# Fitting a minibinder to an SRPBCC domain protein

The starting design is a 65-residue helical minibinder that lays its first helix against its target, an SRPBCC domain-containing protein from Devosia.

Target sequence: MAQSNSARSFAPDEVLEITRMFDAPRELAWRMWCDPEHMVRWHGPEGYWLTDCEIDFRVGGRWRRCMSRAADHAHWIYGTYLEIEEPSRLRFTYINDFDEHEMVVTLDFTERDGKTVMHFHQAPFISVEERDSHAWGWSSGLDLLAAYLLVVKAGDGRLVGRPRIDGVAEDIAAAKARQEEVRRADTAKAH

Starting design: MSYEDLDKRQLNLVAEEFLDKGDFDKFLEVYDILVKKKAEADDDNKERYAKIIKRLYERYEKLRQ

Here is the predicted structure of the unmutated complex.
């Protein structure tokens, strides 16, 4: 046999796995992960919204998102794409700004009867507490993705205007304005 | 999956998205489902549906002008 790569296996309590079926074609479900204008409309746990979403969708490309739950709150997540096999597999690194701990997310998409089965795998978590927190956050966001896909499918996959998340566009604008106000105040002090 | 299978948060997202698209026929379809679910909800959820329904209709009225 050819020389095999050593693969690191993770203990079960370091791993998060989620399986979801989406009532949409696989190519449409795939696009929700690679287009920031779609991502901002579904991504995020209940009570959060995105104030920033940037995607350089290529192997080695960087991505980042900023989640907020209040005008003065910002939680950055970011990473790099490791593997892109459109429309069946996406792998990327995932880092939270609060601990700088690197994880890898793997998404596998299969089509069944015109619908999409998505397998989600994320590892390694530092603790069960962090894993369970992420399980809640992802499940909450994937519920919105399921609903969002029904709308996008009805519109033949066409993009619509600026994003909406839980009807909180005003809160998004306030959070962005607050972040800019803080940045300007910091600059004024630096003399 | 049909809109009738969605929960309150999901229905709000769908309704808002159809308003963004200007698809008022689809918006009203989802709006009617929210009203039906409010009528069927317990007291706690009834108030939560009422808030969503009010906000959505006010937005719809602004957009249809």
């Amino acid at each position: 046999m050819a020389q095999s790569n050593s693969a690191r296996s993770f203990a079960p309590d370091e791993v998060l796995e989620i399986t979801r079926m989406f009532d949409a074609p696989r190519e449409l479900a795939w696009r929700m992960w690679c287009d920031p204008e779609h991502m901002v409309r579904w991504h995020g746990p209940e009570g959060y919204w995105l104030t920033d979403c940037e995607i350089d969708f290529r192997v080695g490309g960087r991505w980042r998102r900023c989640m907020s739950r209040a005008a003065d709150h910002a939680h950055w997540i970011y990473g790099t794409y490791l593997e892109i096999e459109e429309p069946s597999r996406l792998r990327f690194t995932y880092i939270n700004d609060f601990d700088e701990h690197e994880m890898v997310v793997t998404l596998d998409f299969t089509e069944r009867d015109g619908k999409t089965v998505m397998h989600f795998h994320q590892a390694p978590f530092i603790s069960v507490e962090e894993r369970d927190s992420h399980a809640w956050g992802w499940s909450s966001g994937l519920d919105l993705l399921a609903a969002y896909l029904l709308v996008v499918k009805a519109g033949d996959g066409r993009l619509v205007g600026r994003p909406r998340i839980d009807g909180v566009a005003e809160d998004i604008a306030a959070a962005k304005a607050r972040q800019e106000e803080v940045r300007r105040a910091d600059t004024a002090k630096a003399h | 999956m049909s809109y009738e299978d969605l929960d309150k948060r999901q229905l709000n997202l769908v309704a808002e998205e159809f308003l963004d698209k200007g698809d008022f026929d689809k918006f009203l379809e989802v709006y009617d489902i929210l009203v039906k679910k409010k009528a069927e909800a317990d007291d706690d959820n009834k108030e939560r549906y009422a808030k969503i329904i009010k906000r959505l209709y006010e937005r719809y009225e602004k957009l249809r002008q």

The binder's Leu13, Val14 and Phe18 rest on a helical target surface formed by Leu144, Ala147, Tyr148 and Val151, while its N-terminal loop covers target Leu150. Polar contacts flank this patch. At one end, binder Arg9 and Gln10 hydrogen-bond to the target backbone, and at the other, binder Glu17 and Asp20 form salt bridges with target arginines.

All structures and outcomes here are computed, not measured. Each mutant is compared with its parent, the best design up to that point, and mutations always refer to the binder.

## 1. Leu13Glu/Asp20Pro

Problem: Is Leu13Glu/Asp20Pro a predicted improvement over the parent?

Solution: No, it is a large step backward, and the mutant has no reliable modelled pose. In the parent, Leu13 lies against target Leu144, Ala147 and Tyr148, and Asp20 pairs with target Arg41 and Arg164. Glutamate brings charge to a greasy surface, while proline removes the salt bridges and tends to break helices. Either could be responsible.

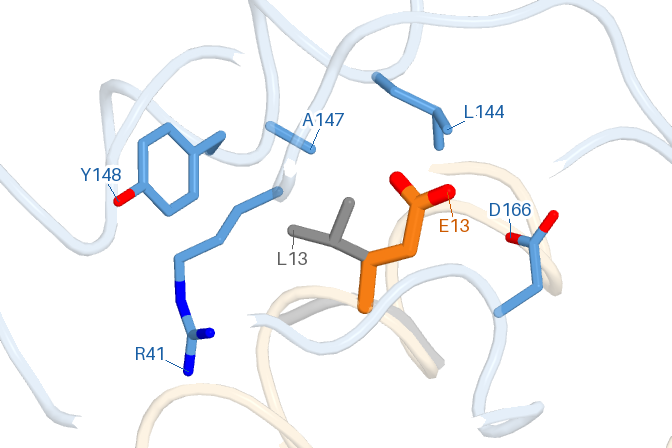
Leu13Glu on the parent's pose near target Leu144, Ala147 and Tyr148, with the old side chain gray, the new one orange and target residues blue. Throughout, dashed lines are the polar contacts of just the one model drawn; the text follows the consensus of the predictions, so the two can differ.

## 2. Val14Arg/Lys21Glu

Problem: Does Val14Arg/Lys21Glu leave predicted binding intact?

Solution: No, it severely impairs it, leaving the binder's placement uncertain. Val14 nestles against target Ala147 and Val151, where a long, charged arginine probably fits badly. The charge reversal at position 21, beside target Val160, may also contribute.

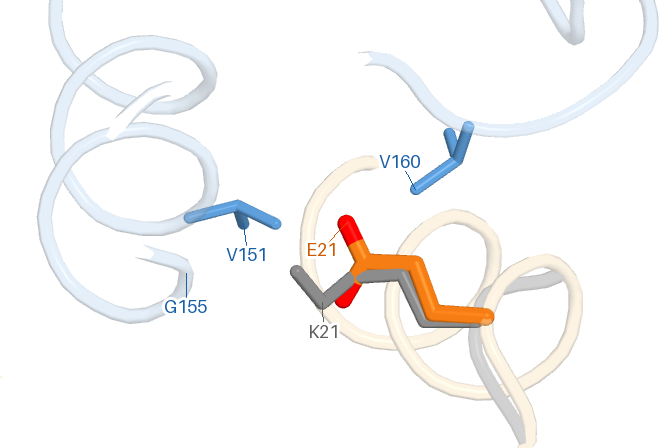
Lys21Glu on the parent's pose, with target Val151, Gly155 and Val160.

## 3. Asn12Lys

Problem: With Asn12Lys, is the binder expected to become less sticky toward the target?

Solution: Yes, much less, and no dependable pose emerges. Asn12 has no lasting contact with the target in the parent, so the contacts do not explain this loss.

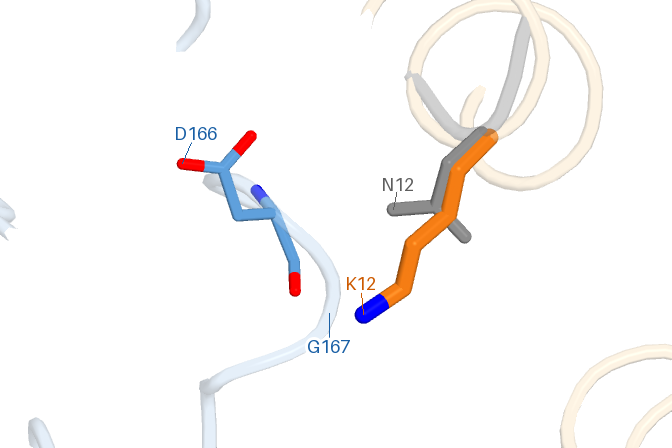
Asn12Lys on the parent's pose, with target Asp166 and Gly167.

## 4. Val14Ser

Problem: Does Val14Ser improve on the parent's predicted binding?

Solution: No, it falls far behind and cannot be placed with confidence. Serine is smaller and more polar than valine, so it probably leaves target Ala147 and Val151 poorly covered. With only one mutation present, the loss belongs to position 14.

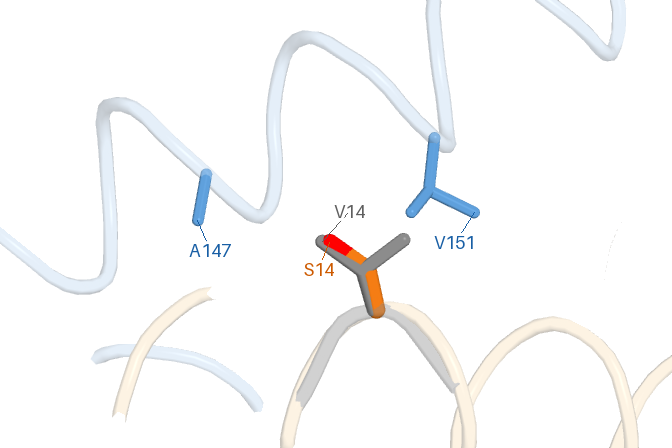
Val14Ser on the parent's pose, with target Ala147 and Val151.

## 5. Phe18Ala/Asp20Glu

Problem: Does modelled binding survive Phe18Ala/Asp20Glu?

Solution: No, it suffers badly, and the pose becomes unreliable. Alanine removes the ring that rests on target Val151. Glutamate keeps the charge that pairs with target Arg41 and Arg164 but carries it one carbon farther out. Losing the ring looks like the harsher change, although this mutant cannot separate the two.

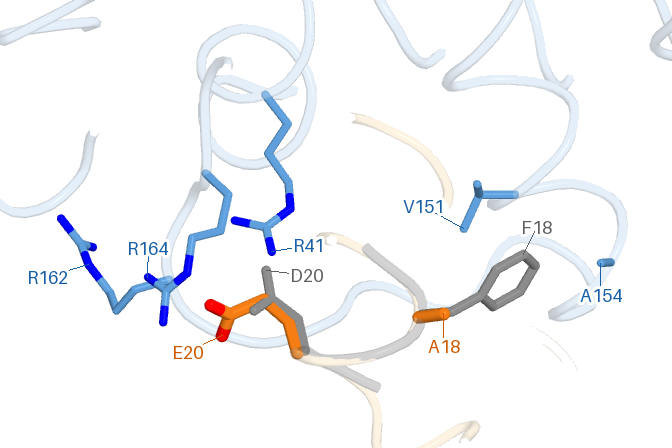
Phe18Ala/Asp20Glu on the parent's pose, with target Arg41, Val151, Ala154 and Arg164.

## 6. Val14Ile

Problem: Does Val14Ile make the binder less sticky in the prediction?

Solution: Yes, far less, with no trustworthy pose. Isoleucine is hydrophobic and branched like valine, and just one carbon larger. Since serine also fares poorly, the space against target Ala147 and Val151 seems to demand a close match in size as well as a nonpolar side chain.

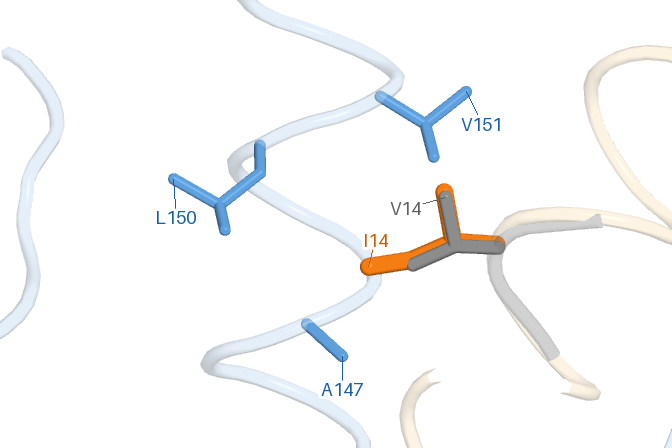
Val14Ile on the parent's pose, with target Ala147, Leu150 and Val151.

## 7. Arg9Lys/Gln10Met

Problem: Is Arg9Lys/Gln10Met computed to bind better than the parent?

Solution: No, it is much worse, and its position on the target is unresolved. Arg9 hydrogen-bonds to the backbone of target Gly44 and Ser140 and lies against Glu46 and Leu144, while Gln10 bonds to the backbone of target Asp143. Lysine keeps the charge but lacks arginine's fan of hydrogen-bond donors, and methionine lacks glutamine's amide. Disrupting this network plausibly unseats the helix, though neither mutation is tested alone.

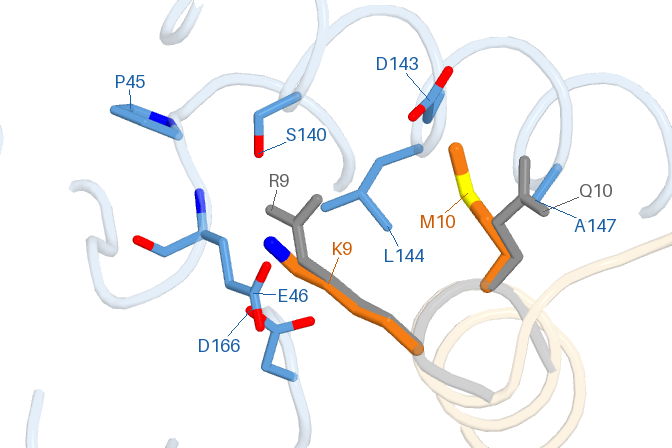
Arg9Lys/Gln10Met on the parent's pose, with target Glu46, Ser140, Asp143 and Leu144.

## 8. Lys21Gln/Lys26His

Problem: Does Lys21Gln/Lys26His preserve predicted binding?

Solution: Yes, and it improves it, so this mutant becomes the parent. Where Lys21 rests on target Val160, Gln21 only grazes Val151, Arg158 and Val160. Position 26, in the binder's second helix, has no stable target contact before or after. The contacts offer little explanation, but shedding positive charge near an arginine-rich part of the target may help. Both mutations are carried forward, and neither can be credited alone.

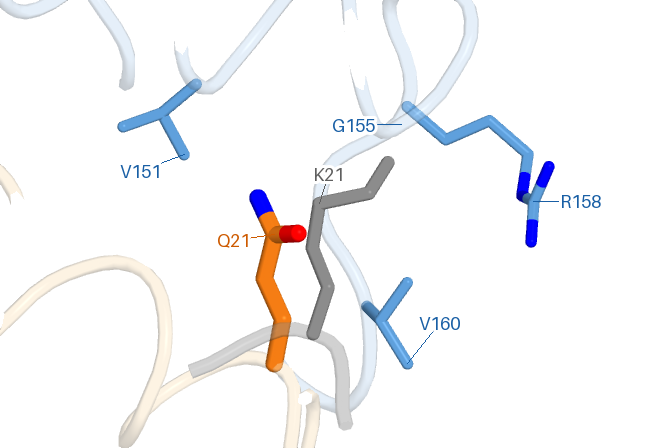
Lys21Gln, with target Val151, Arg158 and Val160.

## 9. Leu6Gly/Lys51Asn

Problem: With Leu6Gly/Lys51Asn, is the binder predicted to lose stickiness?

Solution: Yes, a great deal, and no convincing pose remains. In the parent, Leu6 reaches from the N-terminal loop to target Ala147. Glycine removes that side chain and makes the loop more flexible. Lys51, in the third helix, has no persistent target contact, so position 6 is the likelier cause, though this is unproven.

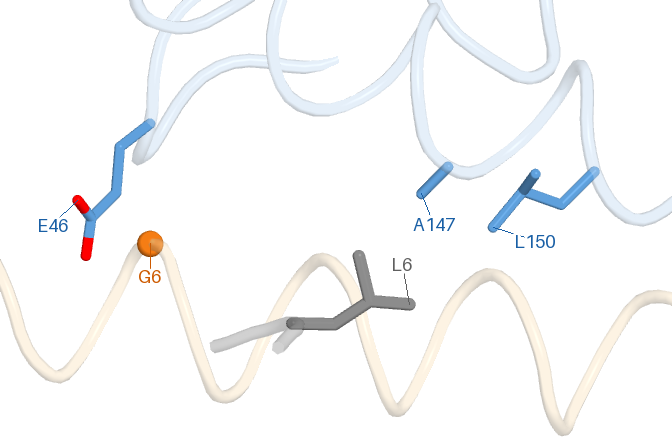
Leu6Gly on the parent's pose, with target Ala147 and Leu150.

## 10. Leu13Phe

Problem: Is Leu13Phe an improvement over the parent in modelled binding?

Solution: Yes, and it becomes the new parent. Phenylalanine keeps leucine's contacts with target Leu144, Ala147 and Tyr148 and also reaches Arg41. The broad ring probably fills this site more completely, and aromatic faces are good partners for arginine. The gain comes even though binder Leu6 loses touch with target Ala147.

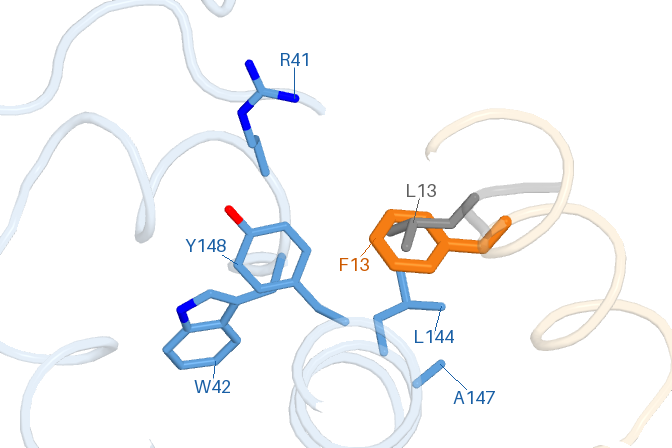
Leu13Phe, with target Arg41, Leu144, Ala147 and Tyr148.

## 11. Arg9Glu/Glu17Leu

Problem: Does Arg9Glu/Glu17Leu leave computed binding intact?

Solution: No, it impairs it. Glu9 keeps none of arginine's contacts with target Glu46, Ser140 and Leu144, perhaps because it is shorter and shares Glu46's charge. Leu17 still lies against target Tyr148 and Val151 and adds Val160, but it cannot form the salt bridge with Arg41. Binder Asp20 gains contacts with target Gly161 and Arg162, while binder Phe13 and Phe18 lose target Arg41 and Ala154, respectively. The new contacts apparently do not make up for the old.

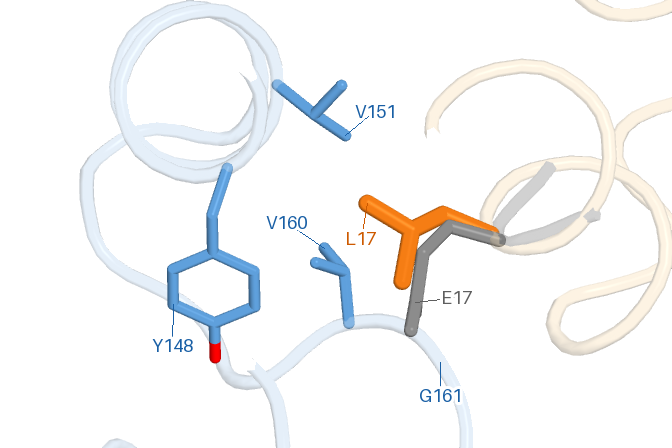
Glu17Leu, with the parent laid onto the mutant's pose beside target Tyr148, Val151 and Val160.

## 12. Arg9Phe/Gln21Trp

Problem: Is the Arg9Phe/Gln21Trp mutant expected to be less sticky than its parent?

Solution: Yes, less sticky, and its pose shifts. Phe9 still touches target Glu46 and Leu144 and adds Gln179 and Arg183, but loses the hydrogen bond to Ser140. Trp21 spreads over target Arg41, Leu159, Val160 and Gly161, giving up a bond that Gln21 makes to the Val160 backbone in the current parent. Binder Lys8 and Arg48 form new salt bridges with target Asp186, while binder Gln10 no longer packs against Asp143. More contacts need not mean a better fit, and the lost hydrogen bonds may matter more here.

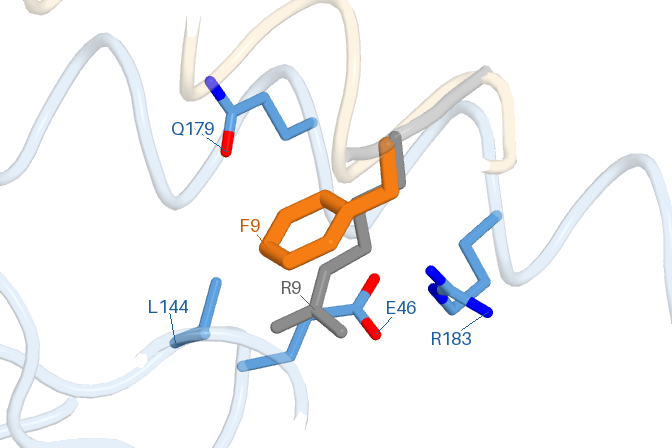
Arg9Phe, with the parent laid onto the mutant's pose beside target Glu46, Leu144, Gln179 and Arg183.

## 13. Tyr3Ile/Glu17Ser

Problem: Does Tyr3Ile/Glu17Ser improve predicted binding?

Solution: No, it is a large step backward. Ile3 merely brushes target Leu150, on which the tyrosine rests. Ser17 keeps target Val151 but loses both Tyr148 and the salt bridge with Arg41. Binder Phe13 also loses Arg41, and binder Arg9 comes close to the like charge of target Arg164, although binder Asp20 picks up target Gly161 and Arg162. Both mutants that replace Glu17 lose Phe13's contact with Arg41, suggesting that the salt bridge holds this arginine beside the ring. Each carries a second mutation, however.

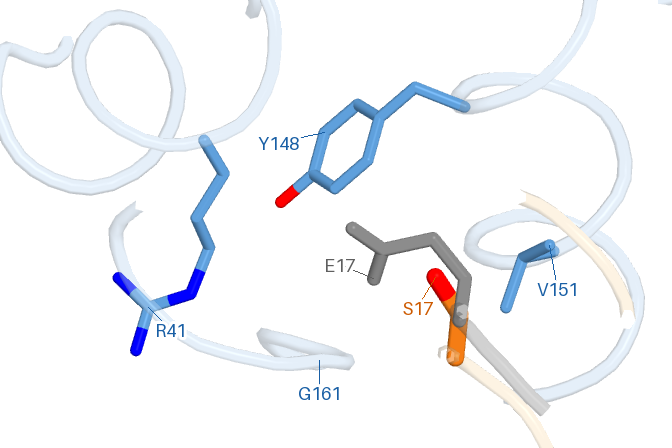
Glu17Ser, with target Arg41, Tyr148 and Val151.

## 14. Phe13Met

Problem: Does modelled binding hold up under Phe13Met?

Solution: No, it weakens. Like the original leucine, methionine covers target Leu144, Ala147 and Tyr148 but misses Arg41, and binder Leu6 regains target Ala147. This supports the inference that the aromatic ring and its contact with Arg41 give phenylalanine its advantage.

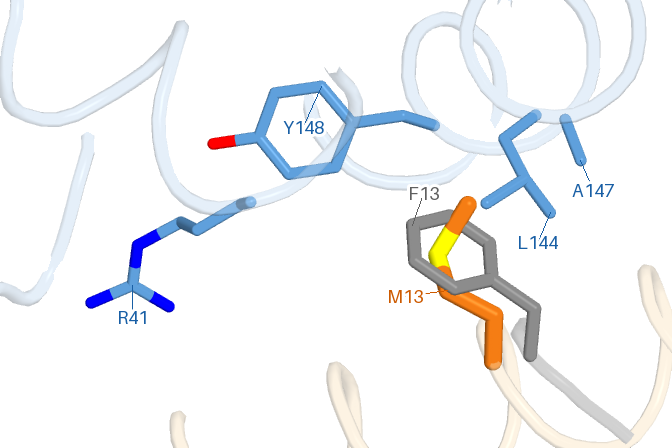
Phe13Met, with target Arg41, Leu144, Ala147 and Tyr148.

## 15. Tyr3Phe/Lys51Glu

Problem: With Tyr3Phe/Lys51Glu, does the prediction make the binder less sticky?

Solution: No, it becomes stickier, and both mutations are kept. Phe3 stays on target Leu150, where a ring without a hydroxyl may better suit the nonpolar surface. Position 51 remains without a regular target contact. Binder Leu6 returns to target Ala147, and binder Asp7 is no longer close to the like charge of target Asp143. Either mutation, or both, could lie behind the gain.

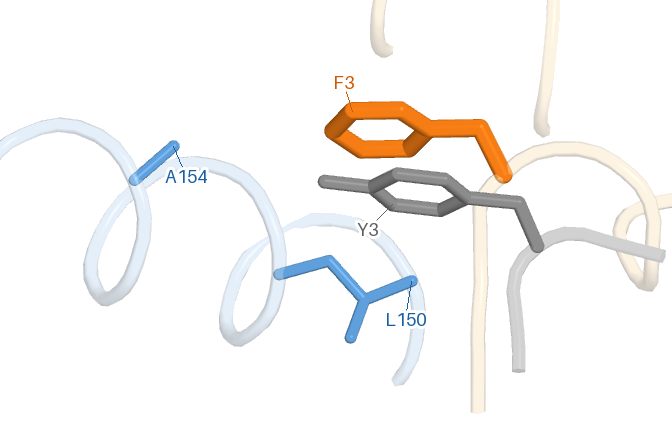
Tyr3Phe, with target Leu150 and Ala154.

## What this target wants

The best design carries Tyr3Phe/Leu13Phe/Lys21Gln/Lys26His/Lys51Glu. Its predicted binding is far better than the starting design's, and its interface is modelled with confidence.

Final design: MSFEDLDKRQLNFVAEEFLDQGDFDHFLEVYDILVKKKAEADDDNKERYAEIIKRLYERYEKLRQ

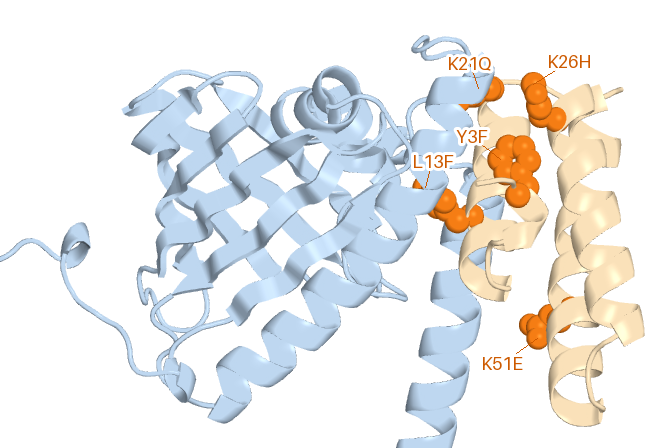
The whole final complex, with the target pale blue, the binder pale orange and side chains that differ from the start as orange spheres.

The predictions favor a closely fitted hydrophobic face on the binder's first helix. The clearest preferences are for phenylalanine at position 13, spanning target Arg41, Leu144, Ala147 and Tyr148, and for valine at 14, against target Ala147 and Val151. Binder Phe18 extends this face to target Ala154, which binder His26 also touches in the final model, while binder Met1, Phe3 and Leu6 cover target Leu150.

Around that face, the predictions favor specific polar partners, though the evidence comes from paired mutations. Binder Arg9 and Gln10 hydrogen-bond to target Ser140 and Asp143, binder Glu17 pairs with target Arg41 and Arg164, and a neutral glutamine at 21 rests on target Val160.

They disfavor serine or isoleucine at binder position 14, methionine in place of Phe13 and, for reasons unknown, lysine at 12. Less certainly, they argue against putting charge in the hydrophobic face or proline in the helix, shrinking Leu6 or Phe18, and trading away the polar contacts of Arg9 and Glu17.